# A nanobody against a LuxR-type helix-turn-helix protein

The starting design was a 117-residue nanobody seated against several helices and an adjoining loop of its target, an HTH luxR-type domain-containing protein from Pseudonocardiaceae. All structures and binding effects here were computed, with nothing measured experimentally.

Target sequence: MTTPDPHTRTAKATSATDAEFTEFYRASVKPLVAFLILQGATLAEAADVAQETMTKAYQRWETLDHPHAWTRRVASREFIRQRVNQPETPTDPLPHSPLLRTGDIEGWELTQDLVRALATLTPRQRQVMAWMLTGHTPAEIAQELGLTDGAVRQQVYLARRTISTRLEGRP

Starting nanobody, numbered sequentially along the chain: EVQLVESGGGLVQPGGSLRLSCAASGGTFGSGSMGWFRQAPGKEREFVAAIYTILGSTAYADSVKGRFTISADNSKNTAYLQMNSLKPEDTAVYYCAKRRSFYSDDWGQGTLVTVSS

Modelled complex:
């Protein structure tokens, strides 16, 4: 007889638990979508991955200790998995989504200038810099991405140099 | 947590210039991102400019590009917004913000800029 029973997740979805998750969802879904778009996802890809990630978070809500970190990790891995199966060119500078707006307080996570700067980078550099923008240290990013701390620091250095060269090379 | 104090607001004629300052105190300033937002009477707060210290790059709202310049002096824990060619539409309370994390920011109390004849 096993105790890992899905009834715990469903049966524990009380009014208070649902309110807590709803607050987390409302605070987190736009930043999570922005995070994926900064890594090169289209709006459609980012919305789909974010929705799937939030569904998984809800199903295990009562046992999630660090839901922001968990959702970023799960979403990032799912996006990478989808790109291996159906690779696309990540060329969209700014999505059309009404959830992402220039001038919104949350909107400075995803300005057109920020997207353009990241679009100058390799996929690995873009991924690393998107994680840096969430406030993570190179050591934390190394753990999340399965890289060494030195590899992450090198990607940050190269990314900053590429962005700087693009700005200095402007006429 | 950092305390942010804006200054430099005031009354200016159309076509004039102002320089806003945002001084940070009460914590490690670090290499975090800084931004400016504004709220005109009866409107929602809108993004104006940001400096993404991690990237070494800046961003501007379309309505201010070419007229406003954001900069920072980390040795003074201060960000600046140079506002040139001001228009009546730029009249607003200007707020600075500092990003602590993707989900958490520090905000100043605001400084009023009035562009009027």
């Amino acid at each position: 007889m096993t105790t890992p029973d899905p009834h715990t997740r469903t049966a524990k979805a009380t009014s208070a638990t649902d309110a807590e998750f709803t607050e987390f969802y409302r605070a987190s879904v736009k930043p999570l979508v922005a995070f994926l778009i900064l890594q090169g996802a289209t709006l459609a890809e980012a919305a789909d991955v974010a929705q799937e990630t939030m569904t998984k978070a809800y199903q295990r809500w009562e046992t999630l200790d660090h839901p922001h970190a968990w959702t970023r990790r799960v979403a990032s891995r799912e996006f990478i998995r989808q790109r291996v199966n159906q690779p696309e060119t990540p060329t969209d500078p700014l999505p059309h989504s009404p959830l992402l707006r220039t001038g919104d307080i949350e909107g400075w996570e995803l300005t057109q200038d920020l997207v353009r700067a990241l679009a100058t980078l390799t996929p690995r550099q873009r991924q690393v810099m998107a994680w840096m923008l969430t406030g993570h240290t190179p050591a934390e990013i190394a753990q999340e991405l399965g890289l060494t701390d030195g590899a992450v620091r090198q990607q940050v250095y190269l990314a900053r140099r590429t962005i700087s060269t693009r700005l200095e090379g402007r006429p | 947590e950092v305390q942010l104090v804006e200054s430099g607001g005031g009354l200016v004629q159309p076509g004039g210039s102002l320089r806003l300052s945002c001084a940070a105190s009460g914590g490690t300033f670090g290499s975090g991102s800084m931004g400016w937002f504004r709220q005109a009477p009866g409107k929602e707060r809108e993004f104006v400019a940001a400096i993404y210290t991690i990237l070494g790059s800046t961003a501007y709202a379309d309505s201010v590009k070419g007229r406003f310049t954001i900069s920072a002096d980390n040795s003074k824990n201060t960000a600046y917004l140079q506002m040139n060619s001001l228009k009546p539409e730029d009249t607003a309370v200007y707020y600075c913000a500092k990003r602590r994390s993707f989900y958490s920011d520090d905000w100043g109390q605001g400084t009023l800029v009035t562009v009027s004849s």

The nanobody gathered Phe37, Phe47, Ala97, Arg99 and Asp105 around the target's Trp108. In CDR2, Tyr52 hydrogen-bonded to target Thr111 and the Trp108 backbone, while Ile54 and Leu55 lay on a hydrophobic patch around target Met129. In CDR3, Phe102 and Tyr103 reached target Pro31. All mutations below were in the nanobody.

## 1. L55Q/S57L/D105G

The L55Q/S57L/D105G mutant was classified, by prediction, as strongly affinity-reducing. It could not be placed reliably on the target. Binder Leu55 had rested among target Leu118, Met129, Leu133 and Ile163, greasy surroundings that probably suited glutamine poorly, and Gly105 removed a side chain from target Trp108. The starting sequence remained the working design.

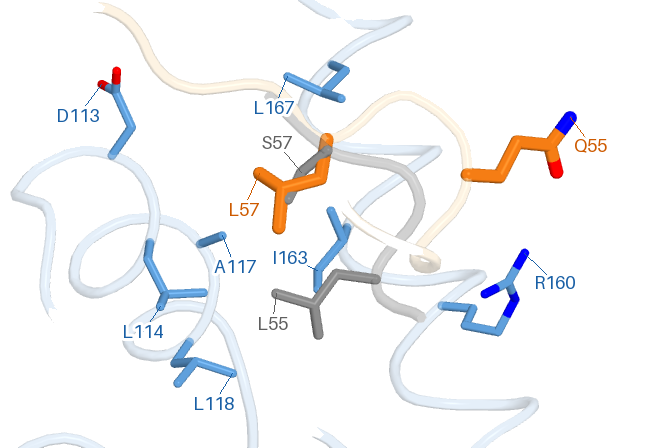
L55Q and S57L are laid onto the earlier pose near target Leu114, Leu118 and Ile163, with old side chains gray, new ones orange and target residues blue. The close-ups each come from a single predicted structure, whose polar contacts are dashed; the text goes by what most predictions agree on, which may be fewer bonds.

## 2. S33A/T53E/S57I

Honestly, the S33A/T53E/S57I mutant looked like an improvement in predicted binding. Both serines had only grazed the target, whereas Ala33 now met target Trp108 and Ile57 lay against target Leu114 and Ala117. Binder Glu53 kept threonine's backbone hydrogen bond to target Arg160. The added nonpolar contact seemed the likeliest explanation, though no mutation was tested alone. This became the working design, with all three mutations carried forward.

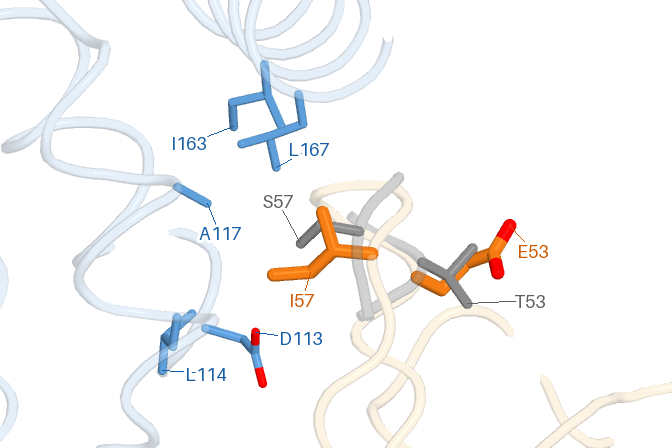
S57I and T53E are shown with target Asp113, Leu114, Ala117 and Ile163.

## 3. I54V/F102G/Y103G

Think of I54V/F102G/Y103G as a downgrade to predicted binding. The glycines removed rings that had rested on target Pro31, Thr134 and His68, and the nanobody adopted a different pose. Its Val54 touched target Leu133 but lacked the backbone bond to Arg160. Stripping CDR3 of those rings may have removed an anchor. The working design was kept.

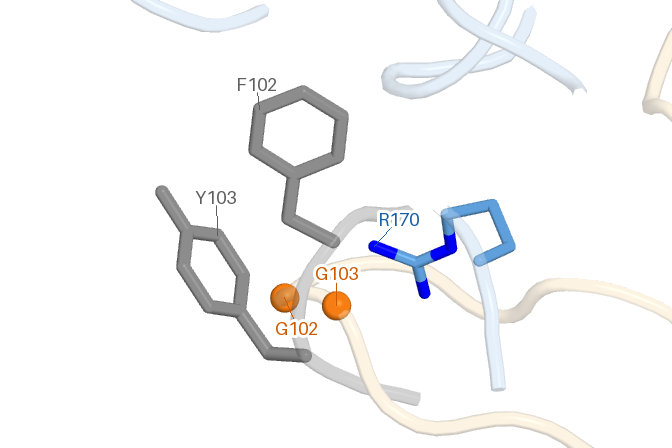
F102G and Y103G are shown near target Arg170, with the old binder laid onto the new pose.

## 4. Y52E/I57L/F102I

For Y52E/I57L/F102I, the computed classification was strongly affinity-reducing. No dependable pose emerged. Besides making its hydrogen bonds, binder Tyr52 had pressed against target Trp108, Leu114 and Leu133, and burying glutamate there would probably be costly. Reshaping binder position 57 and removing the ring at 102 may have added to the damage. None of these mutations was retained.

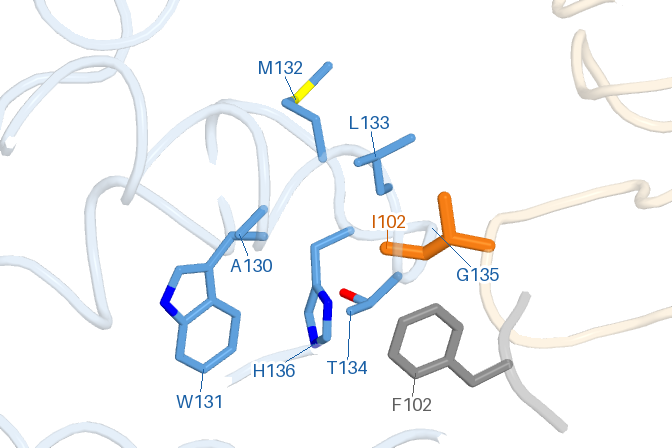
F102I is laid onto the earlier pose beside target Leu133, Thr134 and Gly135.

## 5. I54L/I57L/D105N

The I54L/I57L/D105N mutant looked like a long step backward in modelled binding. Binder Leu54 kept the backbone bond to target Arg160, Leu57 exchanged target Ala117 for Leu167, and Asn105 leaned on target Trp108. Elsewhere, binder Leu55 lost target Leu118 and binder Ala59 lost target Asp113. Altered branching may have unsettled CDR2, but the contacts did not explain so large a drop. The working design stood.

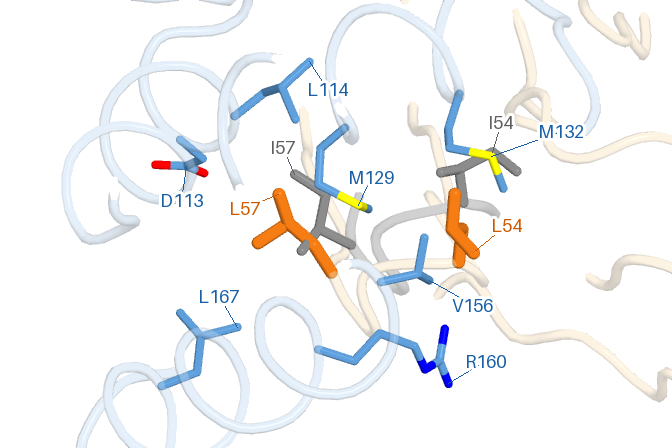
I57L and I54L are shown with target Leu114, Met129, Met132, Arg160 and Leu167.

## 6. G35S/R99Y/Y103K

G35S/R99Y/Y103K amounted to a downgrade in expected binding. Binder Arg99 had lain against target Trp108 and formed a salt bridge with Glu109. In the different pose that followed, Tyr99 met target Leu167, while Ser35 and Lys103 found no steady partner. Losing the polar link to target Glu109 and the aromatic ring at binder position 103 may both have mattered. The design was set aside.

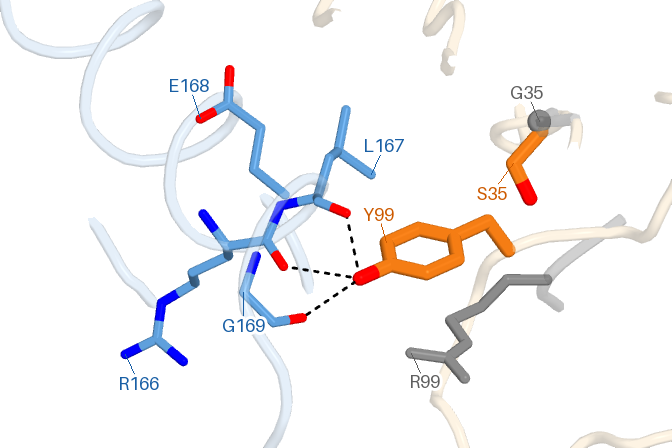
R99Y and G35S are shown with target Arg166, Leu167 and Glu168, the old binder overlaid on the new pose.

## 7. G35S/G56N/D105S

Prediction classed G35S/G56N/D105S as sharply affinity-reducing. The replaced residues had only brushed target Trp108 or Arg160, and their successors made no lasting contact. Yet the pose shifted, and binder Ala33 and Phe47 both lost target Trp108. The glycines may have supplied room or backbone geometry that larger residues could not. The working design was unchanged.

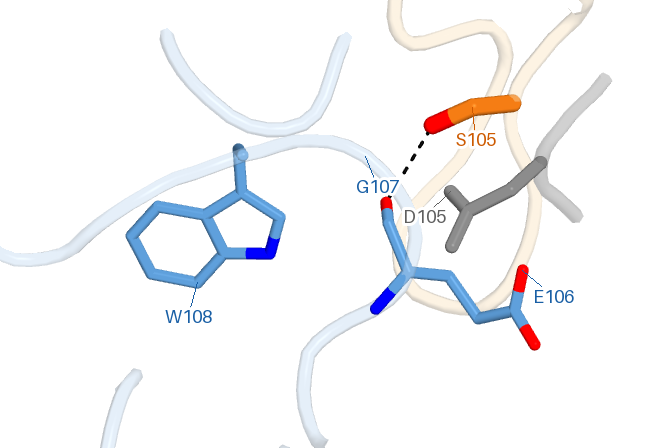
D105S is shown with target Glu106, Gly107 and Trp108.

## 8. Y52W/L55T/S101Y

Frankly, Y52W/L55T/S101Y looked like a major step backward for predicted affinity. With no trustworthy pose, only the old contacts offered clues. Tryptophan lacked the hydroxyl of binder Tyr52 and needed more space, threonine offered less hydrophobic reach than Leu55, and Tyr101 added bulk where serine had skimmed target Thr134. Any of these could have spoiled the fit, and none was kept.

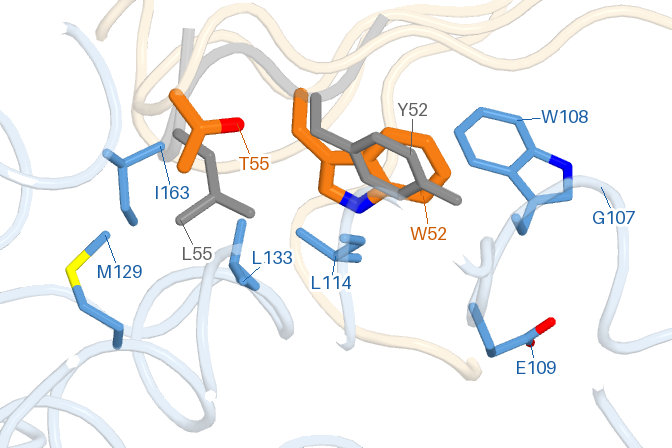
Y52W and L55T are shown with target Trp108, Leu114, Met129, Leu133 and Ile163.

## 9. I54D/T58L/A59F

Think of I54D/T58L/A59F as a downgrade to modelled binding. Binder Asp54 gave up isoleucine's contact with target Met132 and the backbone bond to Arg160. Binder Ala59 had fitted against target Thr111 and Asp113, but Phe59 met Leu114 and Leu167 instead, while Leu58 hardly engaged. The pose slid, costing binder Tyr52 its bond to the target's Trp108 backbone. Misplaced charge and bulk were plausible causes, and the working design stayed.

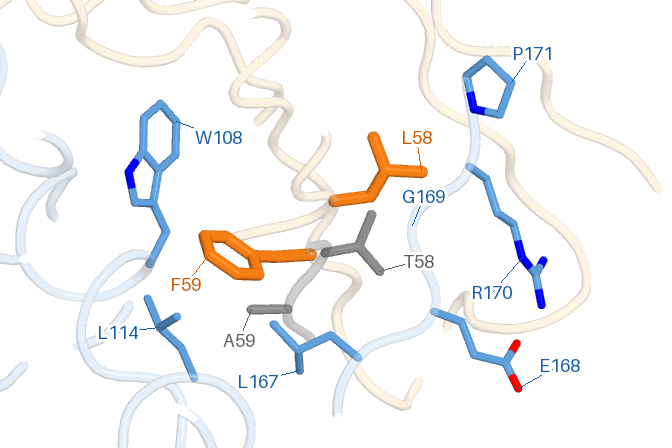
A59F and T58L are shown with target Trp108, Leu114, Leu167 and Arg170.

## 10. L55P/Y103I/D105P

L55P/Y103I/D105P fell into the strongly affinity-reducing class of predictions. Binder Pro55 left the hydrophobic patch that leucine had occupied, and Ile103 made no stable contact, although Pro105 did touch target Trp108. As the pose shifted, binder Ile54 lost target Met132 and its backbone bond to Arg160, suggesting that the neighbouring proline had distorted CDR2. Nothing was carried forward from this design.

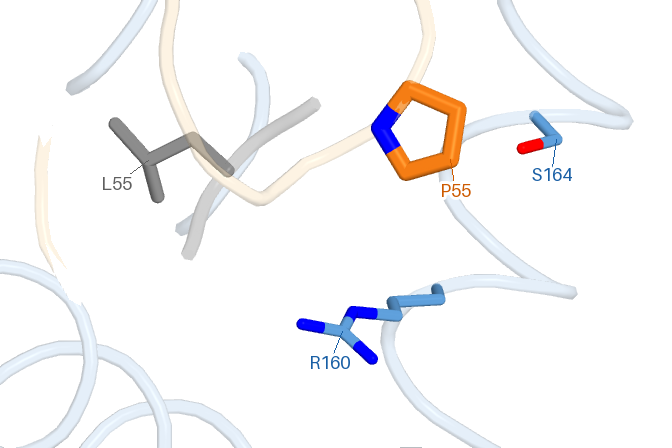
L55P is shown near target Arg160 and Ser164, with the old binder placed on the new pose.

## 11. A33V/Y52L/F102L

Honestly, A33V/Y52L/F102L looked like a big step backward in computed binding. No convincing placement was found. Leucine could not reproduce the side-chain hydrogen bonding of binder Tyr52 or the flat face of Phe102, and Val33 might have crowded target Trp108. Hydrophobicity alone apparently did not suffice, and the working design held.

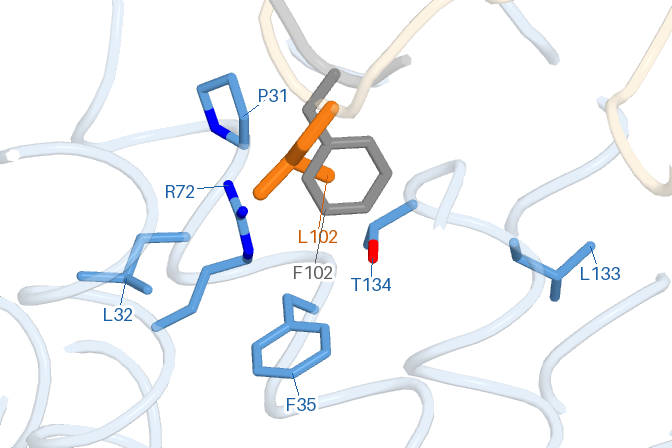
F102L is shown with target Pro31, Phe35, Leu133 and Thr134.

## 12. E53T/F102G/Y103G

E53T/F102G/Y103G came out as a severe downgrade to predicted binding. The nanobody sat differently, with none of the mutated residues holding the target. Binder position 53 lost its backbone bond to target Arg160, and the ring contacts with target Pro31, Thr134 and His68 disappeared. Design 3 had also changed pose with these glycines, pointing to the missing rings without isolating them. The mutations were dropped.

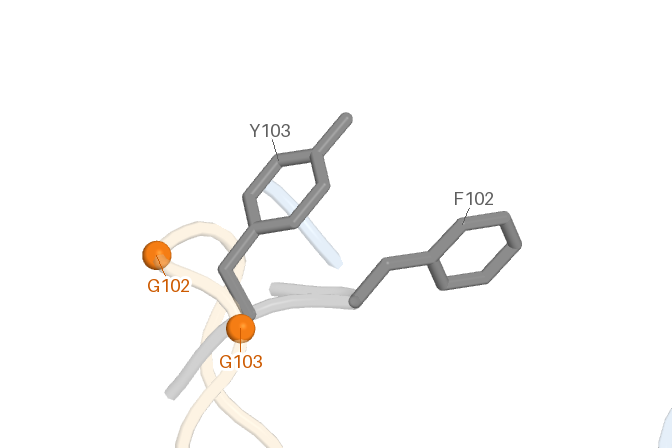
F102G and Y103G are shown with the old binder laid onto the new pose and no target residue near enough to draw.

## 13. A33S/G35A/L55R

The predicted classification of A33S/G35A/L55R was strongly affinity-reducing. The pose changed, leaving all three new residues without steady contacts. Arginine's charge was probably unwelcome at binder Leu55's site among target Leu118, Met129 and Ile163, while Ser33 added polarity and Ala35 bulk where target Trp108 had sat. The working design was retained.

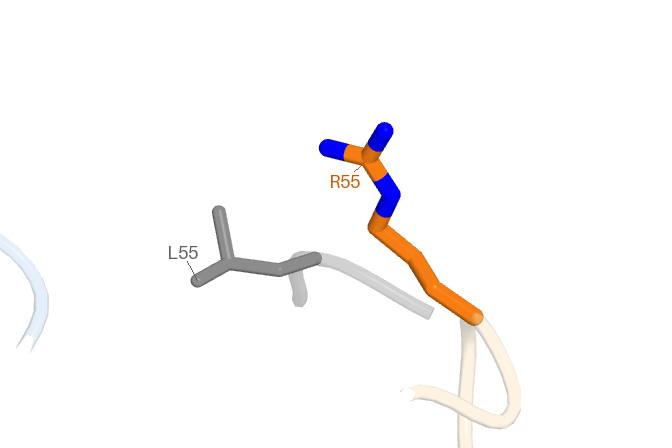
L55R is shown with the old binder overlaid on the new pose, too far from any target residue for one to be drawn.

## 14. G56L/A97Q/R100D

The G56L/A97Q/R100D mutant looked like a large step backward in expected affinity. Binder Leu56 gained contact with target Arg160, but Gln97 only grazed target Trp108, where alanine had fitted closely. Binder Asp100, like the arginine before it, stayed peripheral. The pose shifted, and binder Phe102 lost target Thr134. Disturbance around the tryptophan and along CDR3 may have outweighed the new contact, and the design was not kept.

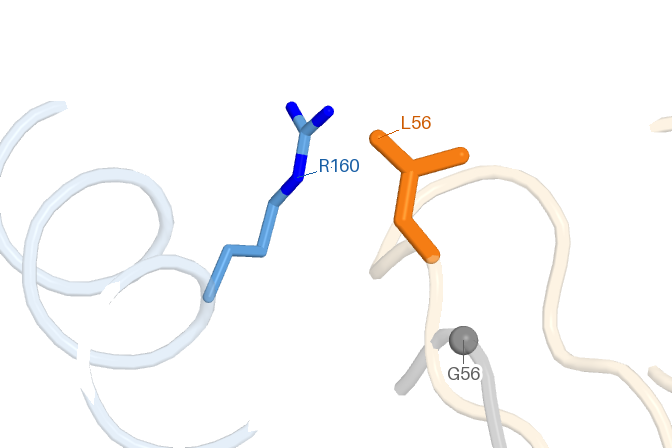
G56L is shown beside target Arg160.

## 15. T58H/R99Q/Y103F

Think of T58H/R99Q/Y103F as an upgrade to predicted binding. Binder Tyr103 had rested on target His68, whereas Phe103 lay against target Lys30, Pro31, Ala34 and Glu109, bonding to the last through its backbone. Binder Gln99 stayed on target Trp108 and replaced the Glu109 salt bridge with a hydrogen bond. His58, like threonine, scarcely reached target Asp113.

Binder Ser31 also gained a bond to the target's Met132 backbone, and binder Phe102 reached target Ala34. Shedding the hydroxyl may have let the CDR3 tip settle against that helix, though the credit could not be divided among the mutations. All three entered the working design.

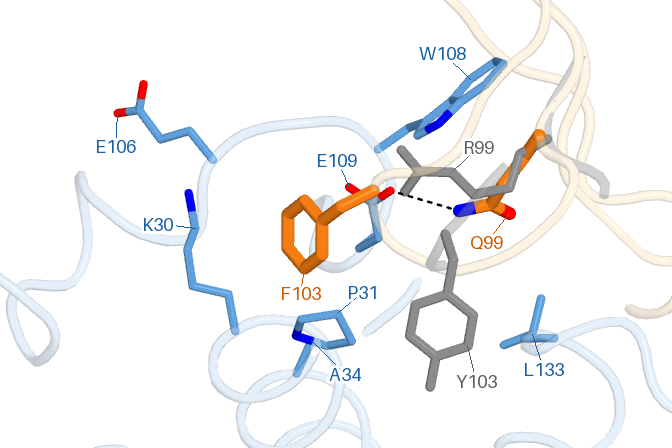
Y103F and R99Q are shown with target Lys30, Pro31, Ala34, Trp108 and Glu109, the old binder laid onto the new pose.

## The final design and what the target wants

Design 15 was the best overall. It carried S33A/T53E/S57I/T58H/R99Q/Y103F and was predicted to bind far better than the start, with a confidently modelled interface.

Final sequence: EVQLVESGGGLVQPGGSLRLSCAASGGTFGSGAMGWFRQAPGKEREFVAAIYEILGIHAYADSVKGRFTISADNSKNTAYLQMNSLKPEDTAVYYCAKQRSFFSDDWGQGTLVTVSS

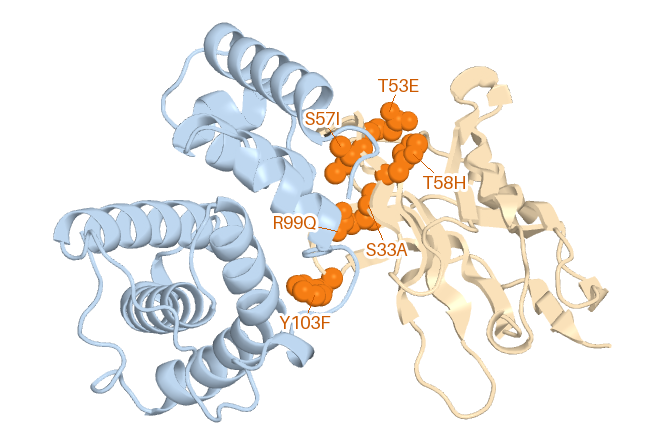
The final complex is shown with the target pale blue, the binder pale orange and side chains that differ from the start as orange spheres.

The predictions favored a close cradle for target Trp108, built from binder Phe37 and Phe47, small residues at 33, 35, 50 and 97, and a hydrogen-bonding Asp105. In CDR2, they favored Tyr52 for its ring and hydroxyl, Ile54 and Leu55 for the hydrophobic patch, and a backbone positioned to bond with target Arg160. Isoleucine at binder position 57 accompanied a gain, whereas leucine appeared only in large losses. In CDR3, they favored phenylalanines at 102 and 103 against target Pro31 and Ala34, with neutral Gln99 sufficient as a partner for target Glu109.

Because mutations always came in groups, these preferences remained inferences. Within that limit, the predictions argued against replacing binder Tyr52 or Asp105, putting polar residues or proline at 55, enlarging Gly35, Gly56, Ala59 or Ala97, and stripping the aromatic rings from CDR3.